# Testing nanobody substitutions against a PD(D/E)XK endonuclease domain

The target was a PD(D/E)XK endonuclease domain-containing protein from Acidobacteriota.

Target sequence: MNELAMKIKHAKRRGEWAELRFMAAAAEQGLAVTKPWGEVEHYDFVVEHRAHFVRVQVKSTGFKDRGGYSCSVRGSQGAYVGDPFDFVVVYVVPEDVWFIIPEEIVRGRRSVALYPHLKKSKYRRYLGAWELLRASV

Starting nanobody, numbered sequentially rather than by an antibody scheme: QVQLVESGGGLVQAGGTLKLSCAASGSLSSFFSVAWYRQAPGKQRELVASIFGRDFTIYADSVKGRFTISKDNAENTLYLRMNSLKPEDTAVYYCKARLNGRFYSERYWGQGTQVTVSS

Structure prediction before any mutation:
Amino acid sequence: MNELAMKIKHAKRRGEWAELRFMAAAAEQGLAVTKPWGEVEHYDFVVEHRAHFVRVQVKSTGFKDRGGYSCSVRGSQGAYVGDPFDFVVVYVVPEDVWFIIPEEIVRGRRSVALYPHLKKSKYRRYLGAWELLRASV
Amino acid sequence: QVQLVESGGGLVQAGGTLKLSCAASGSLSSFFSVAWYRQAPGKQRELVASIFGRDFTIYADSVKGRFTISKDNAENTLYLRMNSLKPEDTAVYYCKARLNGRFYSERYWGQGTQVTVSS
């Protein structure tokens, strides 16, 4: 399955595929997903759980570099400054896993390096952290 | 409308300890997340620590191991205990809350409390 997805060469189709994968994964987690209408916002979805709403930017990566997966977290217009979204969610295509990362953790960064198999890495605690999308303090 | 009021800032020598408090006008359990940010002169506001949900805590690398974020839902108060303070920790510290809201995410900031760490 994920090997075939890595063969999707058209970047727009691959991005659309990643968004479809997110919708399915979120549904499995009991989350409702809404896509904004006609908008140039810096997020792809609004995720809802018990009237709690968060804005999510979806990214994917299959590019392995030095044992990890690199994923760009900046927008096409440069800085993600201000309040563009609440989370970036990164699909690691070959590993079929998600990282759920708060915007403030990636703020100002160009990219993140993800290591799904390492017990100690900068972003390890965000691996599969779906509870962040429905958290209540 | 949520109000957040920080207190506990001040002048402290390097190596010292301070405990910041943030009193919320509403129940903490109504928030999606609560956090401490700081802003040093000439720098952008940066995350110090967050609590998402019940006990998912996040710390900036620069404070990990030295600072502890905590909350008291009964007192509707967020805390930041700062140990082993360094001059680089000098900043205005802000409390932030994200409200469990309707369609639009609502974010509230306190007015800030000054922390000055002398060498």
């Amino acid at each position: 399955m994920n090997e075939l997805a890595m063969k999707i060469k058209h970047a727009k189709r691959r991005g659309e595929w990643a968004e479809l994968r997110f919708m399915a994964a979120a549904a499995e987690q009991g989350l409702a997903v809404t896509k904004p209408w006609g908008e140039v916002e810096h997020y792809d979805f609004v995720v809802e759980h018990r009237a709690h709403f968060v804005r999510v930017q979806v990214k994917s990566t299959g590019f392995k570099d030095r044992g990890g997966y690199s994923c760009s977290v900046r927008g096409s217009q440069g800085a993600y400054v201000g309040d563009p979204f609440d989370f970036v969610v990164v699909y690691v295509v070959p590993e079929d896993v998600w990282f759920i990362i708060p915007e403030e953790i990636v703020r100002g960064r160009r990219s993140v390096a993800l290591y799904p198999h390492l017990k100690k890495s900068k972003y390890r605690r965000y691996l599969g952290a779906w509870e962040l999308l429905r958290a209540s303090v | 409308q949520v109000q957040l009021v920080e207190s506990g800032g001040g002048l402290v020598q390097a190596g010292g300890t301070l405990k910041l408090s943030c009193a919320a006008s509403g129940s903490l359990s109504s928030f999606f997340s609560v956090a401490w940010y700081r802003q040093a002169p000439g720098k952008q506001r940066e995350l110090v620590a967050s609590i998402f949900g019940r006990d998912f805590t996040i710390y900036a690398d620069s404070v990990k191991g030295r600072f502890t974020i905590s909350k008291d839902n009964a007192e509707n108060t967020l805390y930041l205990r700062m140990n082993s303070l360094k001059p680089e920790d000098t900043a205005v510290y802000y409390c932030k809350a994200r409200l469990n809201g309707r369609f639009y995410s609502e974010r509230y900031w306190g007015q800030g409390t000054q922390v000055t760490v002398s060498s």

Nothing was measured in a lab: every structure and outcome was a computer model's prediction.

## Mutant 1

Gly53Arg and Phe56Gly, both in the binder's CDR2 loop, were predicted to destabilize the complex greatly relative to the start. Gly53 had only grazed the target's C-terminal tail, whereas Phe56 had rested against target Arg125, Tyr126 and Leu132. The mutant could not be placed reliably. Loss of the ring's packing was a plausible cause, although neither substitution was tested alone.

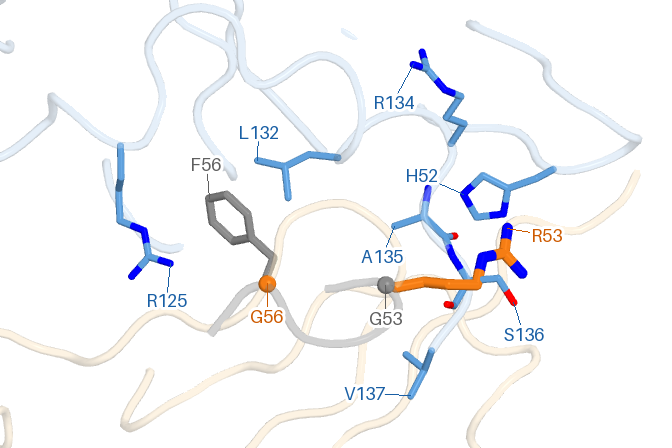
Gly53Arg and Phe56Gly, with old side chains in gray, new ones in orange, and target residues including His52, Arg125 and Leu132 in blue. Each close-up shows one of several predicted models, with close polar atoms joined by dashes; a bond that most other predictions lack is treated as absent in the text.

## Mutant 2

With Phe31Trp and Phe56Leu, the nanobody was far less likely to bind, by the model. Phe31 in CDR1 had met target Val137 through packing and a backbone hydrogen bond. No dependable pose emerged to show new contacts. Leucine may have been a poor stand-in for the flat ring at 56, or tryptophan too bulky at 31.

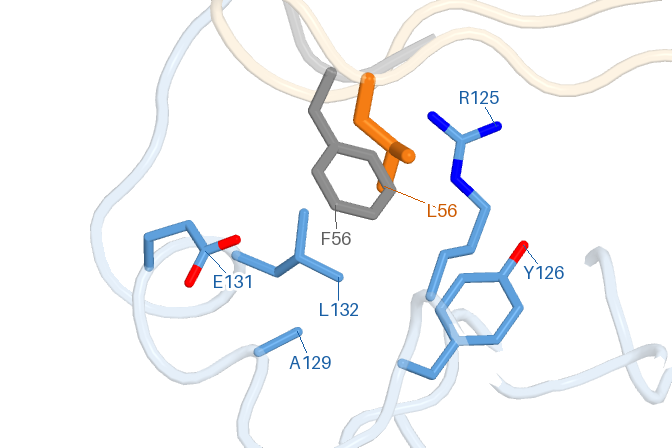
Phe56Leu beside target Arg125, Tyr126 and Leu132.

## Mutant 3

The CDR2 pair Phe52Ile and Gly53Arg was computed to be favorable, and this mutant became the best design so far. In a shifted pose, the smaller Ile52 kept contact with target Pro102 but left Phe87. Arg53 reached where glycine could not, lying against target His52 and hydrogen bonding to it and to the Arg134 backbone. These bonds may have outweighed lost contacts with target Val137, though the credit belonged to the pair.

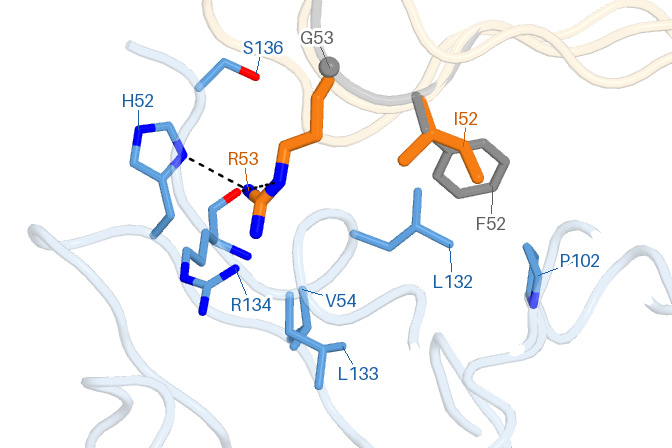
Phe52Ile and Gly53Arg with target His52, Pro102 and Arg134.

## Mutant 4

Adding Asn100Trp and Arg102Tyr in CDR3 was computed to be strongly unfavorable. Asn100 had hydrogen bonded to target Asp86 and the Phe53 backbone; tryptophan met target His52 and Ala135 instead. Tyr102 still lay against target Phe53 but lacked arginine's salt bridge to Glu48. Aromatic bulk apparently could not replace these polar links.

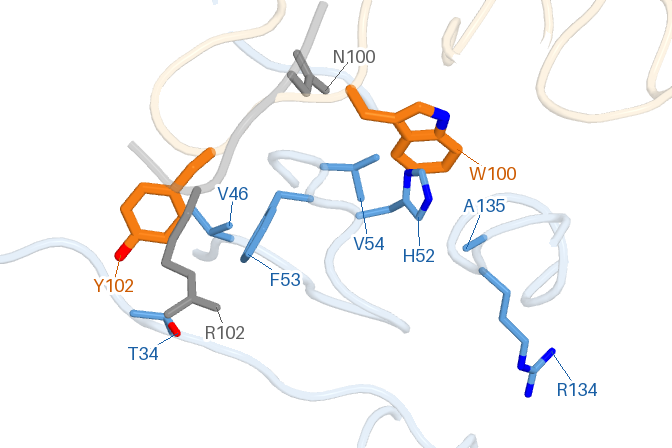
Asn100Trp and Arg102Tyr near target His52, Phe53 and Ala135.

## Mutant 5

Phe32Lys in CDR1 was predicted to destabilize the complex. The phenylalanine had nestled against target Val54, Asp86 and Phe87. Lysine gained a salt bridge to target Asp86 and a hydrogen bond to the Phe53 backbone, but gave up the hydrophobic contacts and brought its positive charge near target Arg55. The patch seemed better suited to a nonpolar ring.

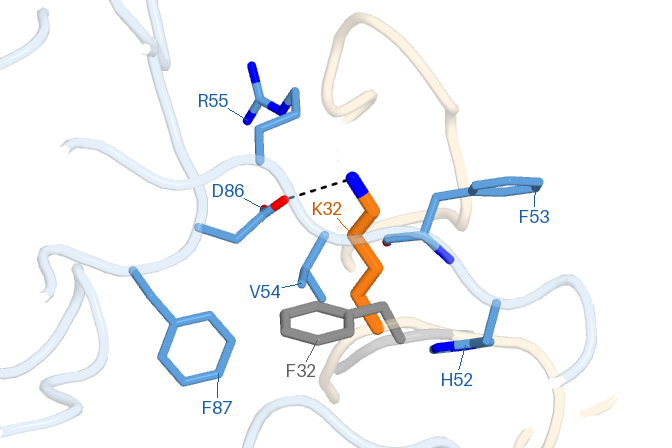
Phe32Lys among target Val54, Arg55, Asp86 and Phe87.

## Mutant 6

Phe103Gln in CDR3 left the nanobody much less likely to bind, by the model. Phe103 had only brushed target Arg55, and glutamine found no lasting partner, so direct contacts did not explain the size of the effect. The pose moved, and binder Arg53 lost its hydrogen bond to target His52. Perhaps the ring had supported the shape of CDR3.

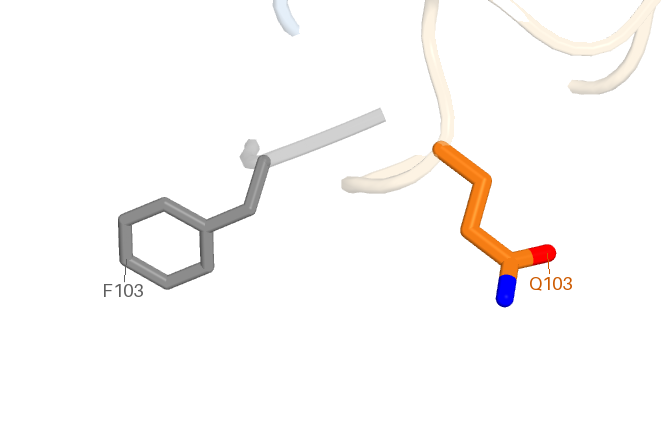
Phe103Gln, with no target residue near enough to be drawn.

## Mutant 7

Ile58Trp in CDR2 was predicted to destabilize the complex severely. Isoleucine had fitted against target Pro102 and Ile105, a natural hydrophobic match. The tryptophan mutant yielded no trustworthy pose, possibly because its large double ring did not fit that space.

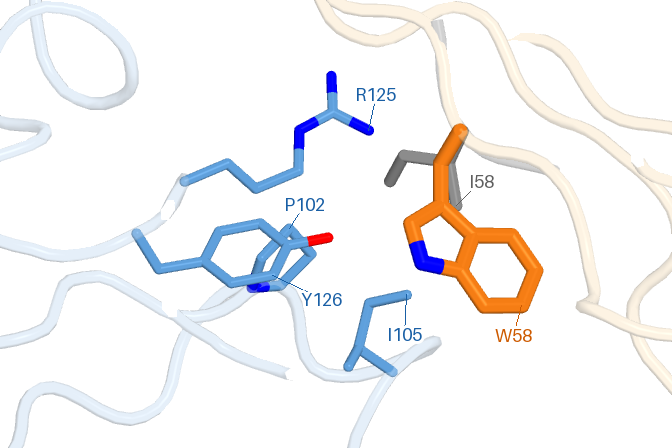
Ile58Trp, overlaid on the earlier pose, with target Pro102, Ile105, Arg125 and Tyr126.

## Mutant 8

Together, Phe56Trp, Ile58Glu, Gly101Ile and Arg102Asn were computed to be unfavorable. Trp56 kept the old ring's partners, while Glu58 traded contact with target Pro102 for a salt bridge to Arg125 and a hydrogen bond to Tyr126. In CDR3, position 101 lost its backbone hydrogen bond to target Arg55, and position 102 its salt bridge to target Glu48. The losses may have outweighed the new bonds, but no one substitution could be blamed.

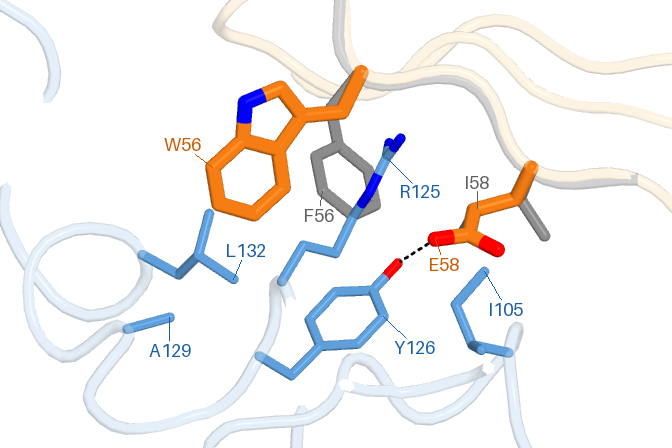
Phe56Trp and Ile58Glu with target Ile105, Arg125, Tyr126 and Leu132.

## Mutant 9

On its own, Arg102Val made binding less likely, by the model. Valine preserved the packing against target Phe53 but could not pair with Glu48, and neighboring binder Gly101 lost its bond to target Arg55. New polar contacts with target Glu104 did not make up the difference. This suggested that arginine's reach and charge offered something beyond packing.

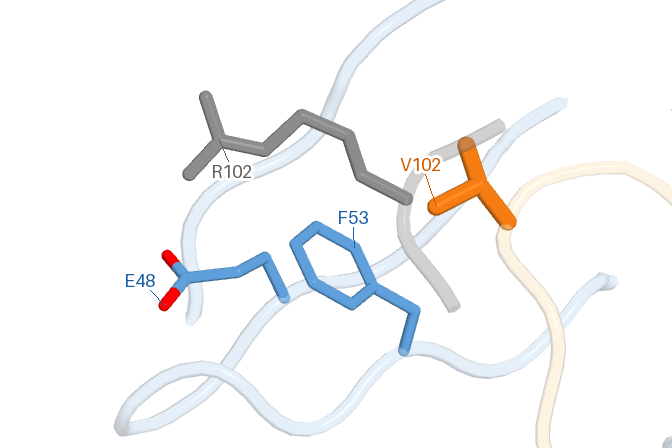
Arg102Val beside target Glu48 and Phe53.

## Mutant 10

Four consecutive CDR3 substitutions, Arg102Ile, Phe103Pro, Tyr104Glu and Ser105Ala, were computed to be highly unfavorable. This stretch had engaged target Glu48, Phe53 and Arg55, but afterward it only skimmed the surface. Binder Asn100 also lost its hydrogen bond to target Asp86. Proline restricts the backbone and may have distorted the loop, though its effect was not isolated.

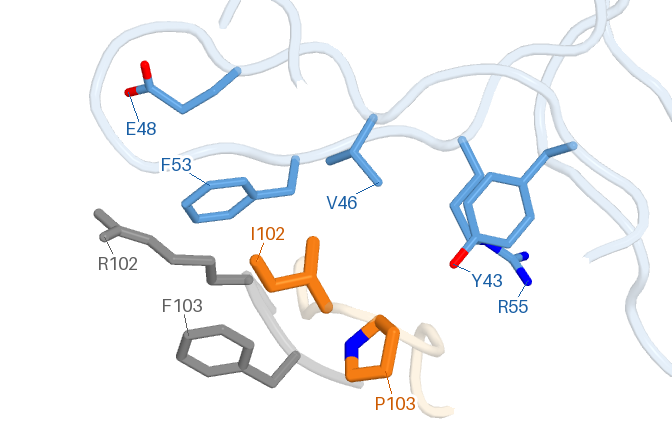
Arg102Ile and Phe103Pro near target Tyr43, Glu48, Phe53 and Arg55.

## Mutant 11

Ser33Arg, Ile58Leu, Arg98Thr and Gly101Lys were computed to be roughly neutral as a set, and were not kept. Arg33 gained a salt bridge to target Glu104, while Thr98 gave up those to target Asp83 and Asp86. Leu58 still covered target Pro102 and Ile105, and Lys101 retained the backbone bond to target Arg55. Gains and losses may have canceled.

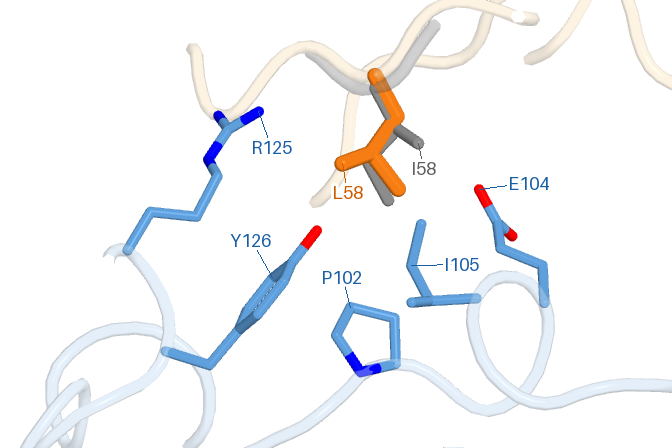
Ile58Leu with target Pro102, Glu104 and Ile105.

## Mutant 12

Gly101Leu in CDR3 was predicted to stabilize the complex, and joined Phe52Ile and Gly53Arg in the best design so far. The residue's own contact, a backbone hydrogen bond to target Arg55, was unchanged. Elsewhere, binder Tyr37 gained hydrogen bonds to target Glu104 and Arg107, and binder Ser50 to the same glutamate, while binder Tyr104 and Ser105 loosened their hold on target Arg55. The benefit thus seemed indirect, perhaps because replacing a flexible glycine changed how the loop settled.

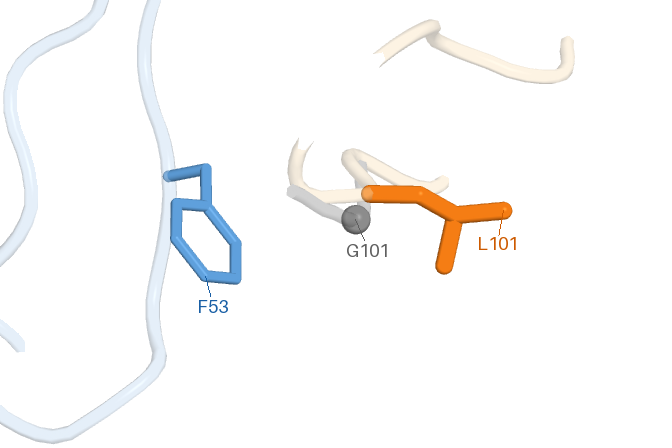
Gly101Leu beside target Phe53.

## Mutant 13

The mutant carrying Leu101Val and Arg102Tyr was less likely to bind than the best design so far, by the model. Both positions lost their backbone hydrogen bonds to target Arg55, leaving only Tyr102's contact with target Phe53. Side chains influence backbone geometry, and either substitution may have pulled this segment out of alignment.

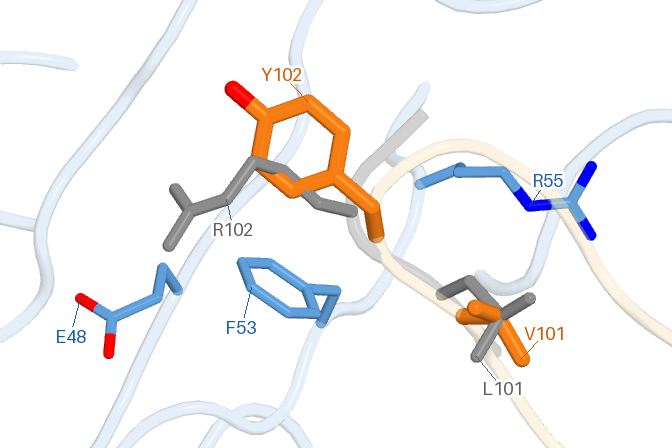
Leu101Val and Arg102Tyr with target Glu48, Phe53 and Arg55.

## Mutant 14

Arg54Thr, Thr57Trp, Lys96His and Arg102Trp were jointly predicted to destabilize the complex greatly. The two CDR2 positions changed little, with Trp57 keeping the backbone bond to target Arg125. In CDR3, His96 lost the salt bridge to target Asp83, and Trp102 the backbone bond to target Arg55. The hydrogen bonds from binder Tyr37 and Ser50 also vanished, so the cost probably reflected several broken polar links.

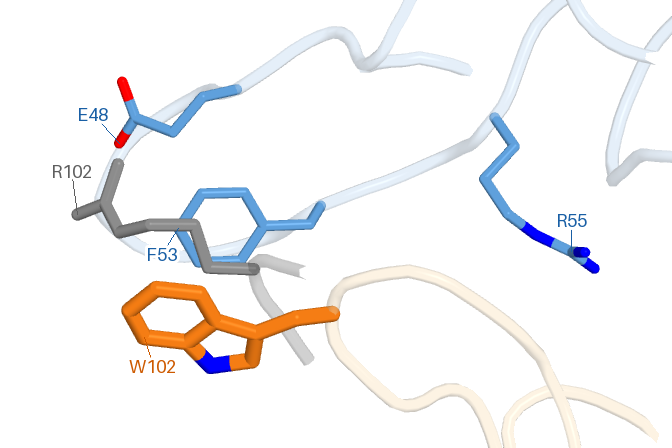
Arg102Trp near target Glu48, Phe53 and Arg55.

## Mutant 15

Tyr104Gly in CDR3 was computed to be unfavorable. Tyrosine and glycine alike made only glancing contact with target Arg55, and binder Arg107 even gained a salt bridge to target Asp83. The contacts did not explain the result; added loop flexibility was one possibility.

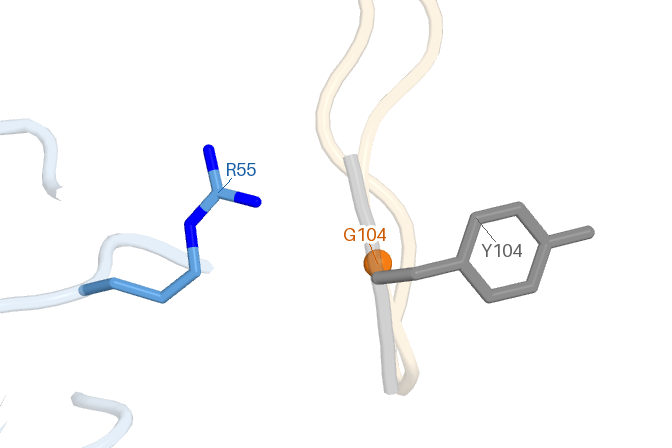
Tyr104Gly beside target Arg55.

## Mutant 16

Combining Arg98Lys, Arg102Tyr, Tyr104Leu and Arg107Lys in CDR3 made binding less likely, by the model. Lys98 kept the salt bridges to target Asp83 and Asp86, though near the like charge of target Arg55. Lys107 added a bridge to Asp83, and Leu104 had no stable partner. Tyr102 hydrogen bonded to target Thr34, but binder positions 101 and 102 again lost their backbone bonds to target Arg55, which may have mattered more.

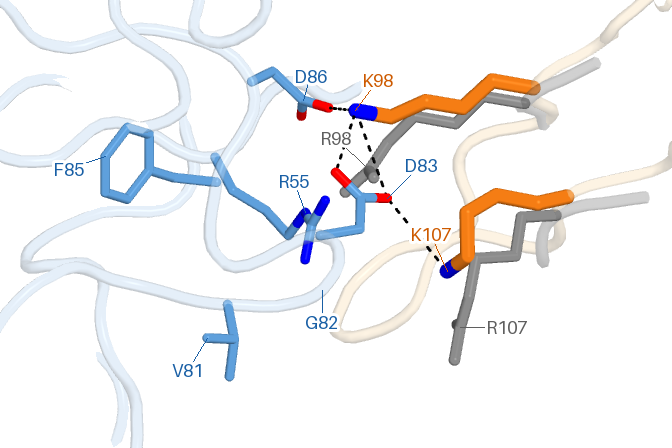
Arg98Lys and Arg107Lys with target Arg55, Asp83 and Asp86.

## Mutant 17

Phe31Met, Arg98Lys, Tyr104Gly and Arg107Val were predicted to stabilize the complex, and all four were kept. Lys98 maintained the salt bridges to target Asp83 and Asp86. Val107 lay against target Asp83 where arginine had met Gly82, and binder Lys96 gained a salt bridge to target Glu104. Binder positions 31 and 104 made little or no contact before or after. Since Tyr104Gly alone had been computed to be unfavorable, its companions apparently offset or altered its effect, though none could be singled out.

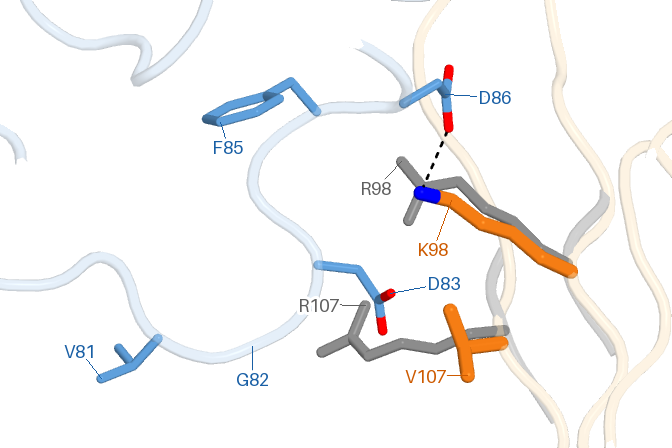
Arg98Lys and Arg107Val with target Gly82, Asp83 and Asp86.

## The resulting design

Mutant 17 was the best overall and, by the model, far more likely to bind than the start. It carried Phe31Met, Phe52Ile, Gly53Arg, Arg98Lys, Gly101Leu, Tyr104Gly and Arg107Val.

Final sequence: QVQLVESGGGLVQAGGTLKLSCAASGSLSSMFSVAWYRQAPGKQRELVASIIRRDFTIYADSVKGRFTISKDNAENTLYLRMNSLKPEDTAVYYCKAKLNLRFGSEVYWGQGTQVTVSS

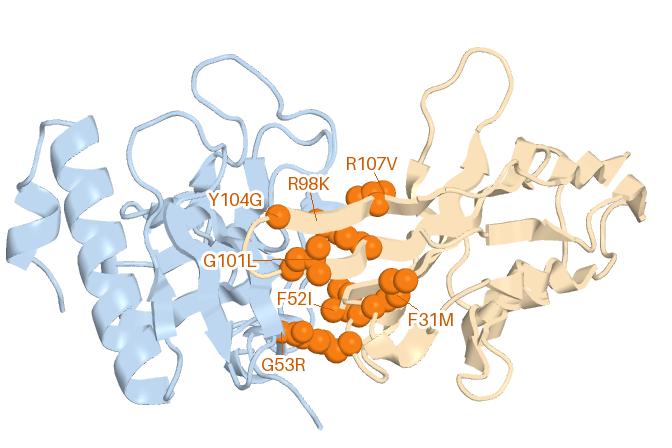
The whole final complex, with the target in pale blue, the binder in pale orange and side chains that differ from the start as orange spheres.

## What this target wants from a binder

The predictions favored hydrophobic side chains of suitable size in CDR1 and CDR2. Binder Phe32 covered target Val54 and Phe87, and binder Phe56 covered target Arg125, Tyr126 and Leu132. Isoleucines at binder positions 52 and 58 met target Pro102 and Ile105, respectively. Arg53, which arrived with Ile52, added hydrogen bonds to target His52 and the Arg134 backbone.

In CDR3, the favored designs faced the target's acidic residues with positive charges: Lys96 toward Asp83 and Glu104, lysine or arginine at 98 toward Asp83 and Asp86, and Arg102 toward Glu48. Hydrogen bonds completed the interface, from binder Asn100 to target Phe53 and Asp86, from the binder backbone at 101 and 102 to target Arg55, and from binder Tyr37 and Ser50 to target Glu104. Leucine was preferred to glycine at 101.

The predictions argued against lysine at binder position 32, tryptophan at 58, and glutamine in place of Phe103, despite that ring's slight contact. Every mutant that replaced Phe56 or Arg102 was also computed to be unfavorable. Only Arg102 was changed in isolation, but the predictions favored keeping both.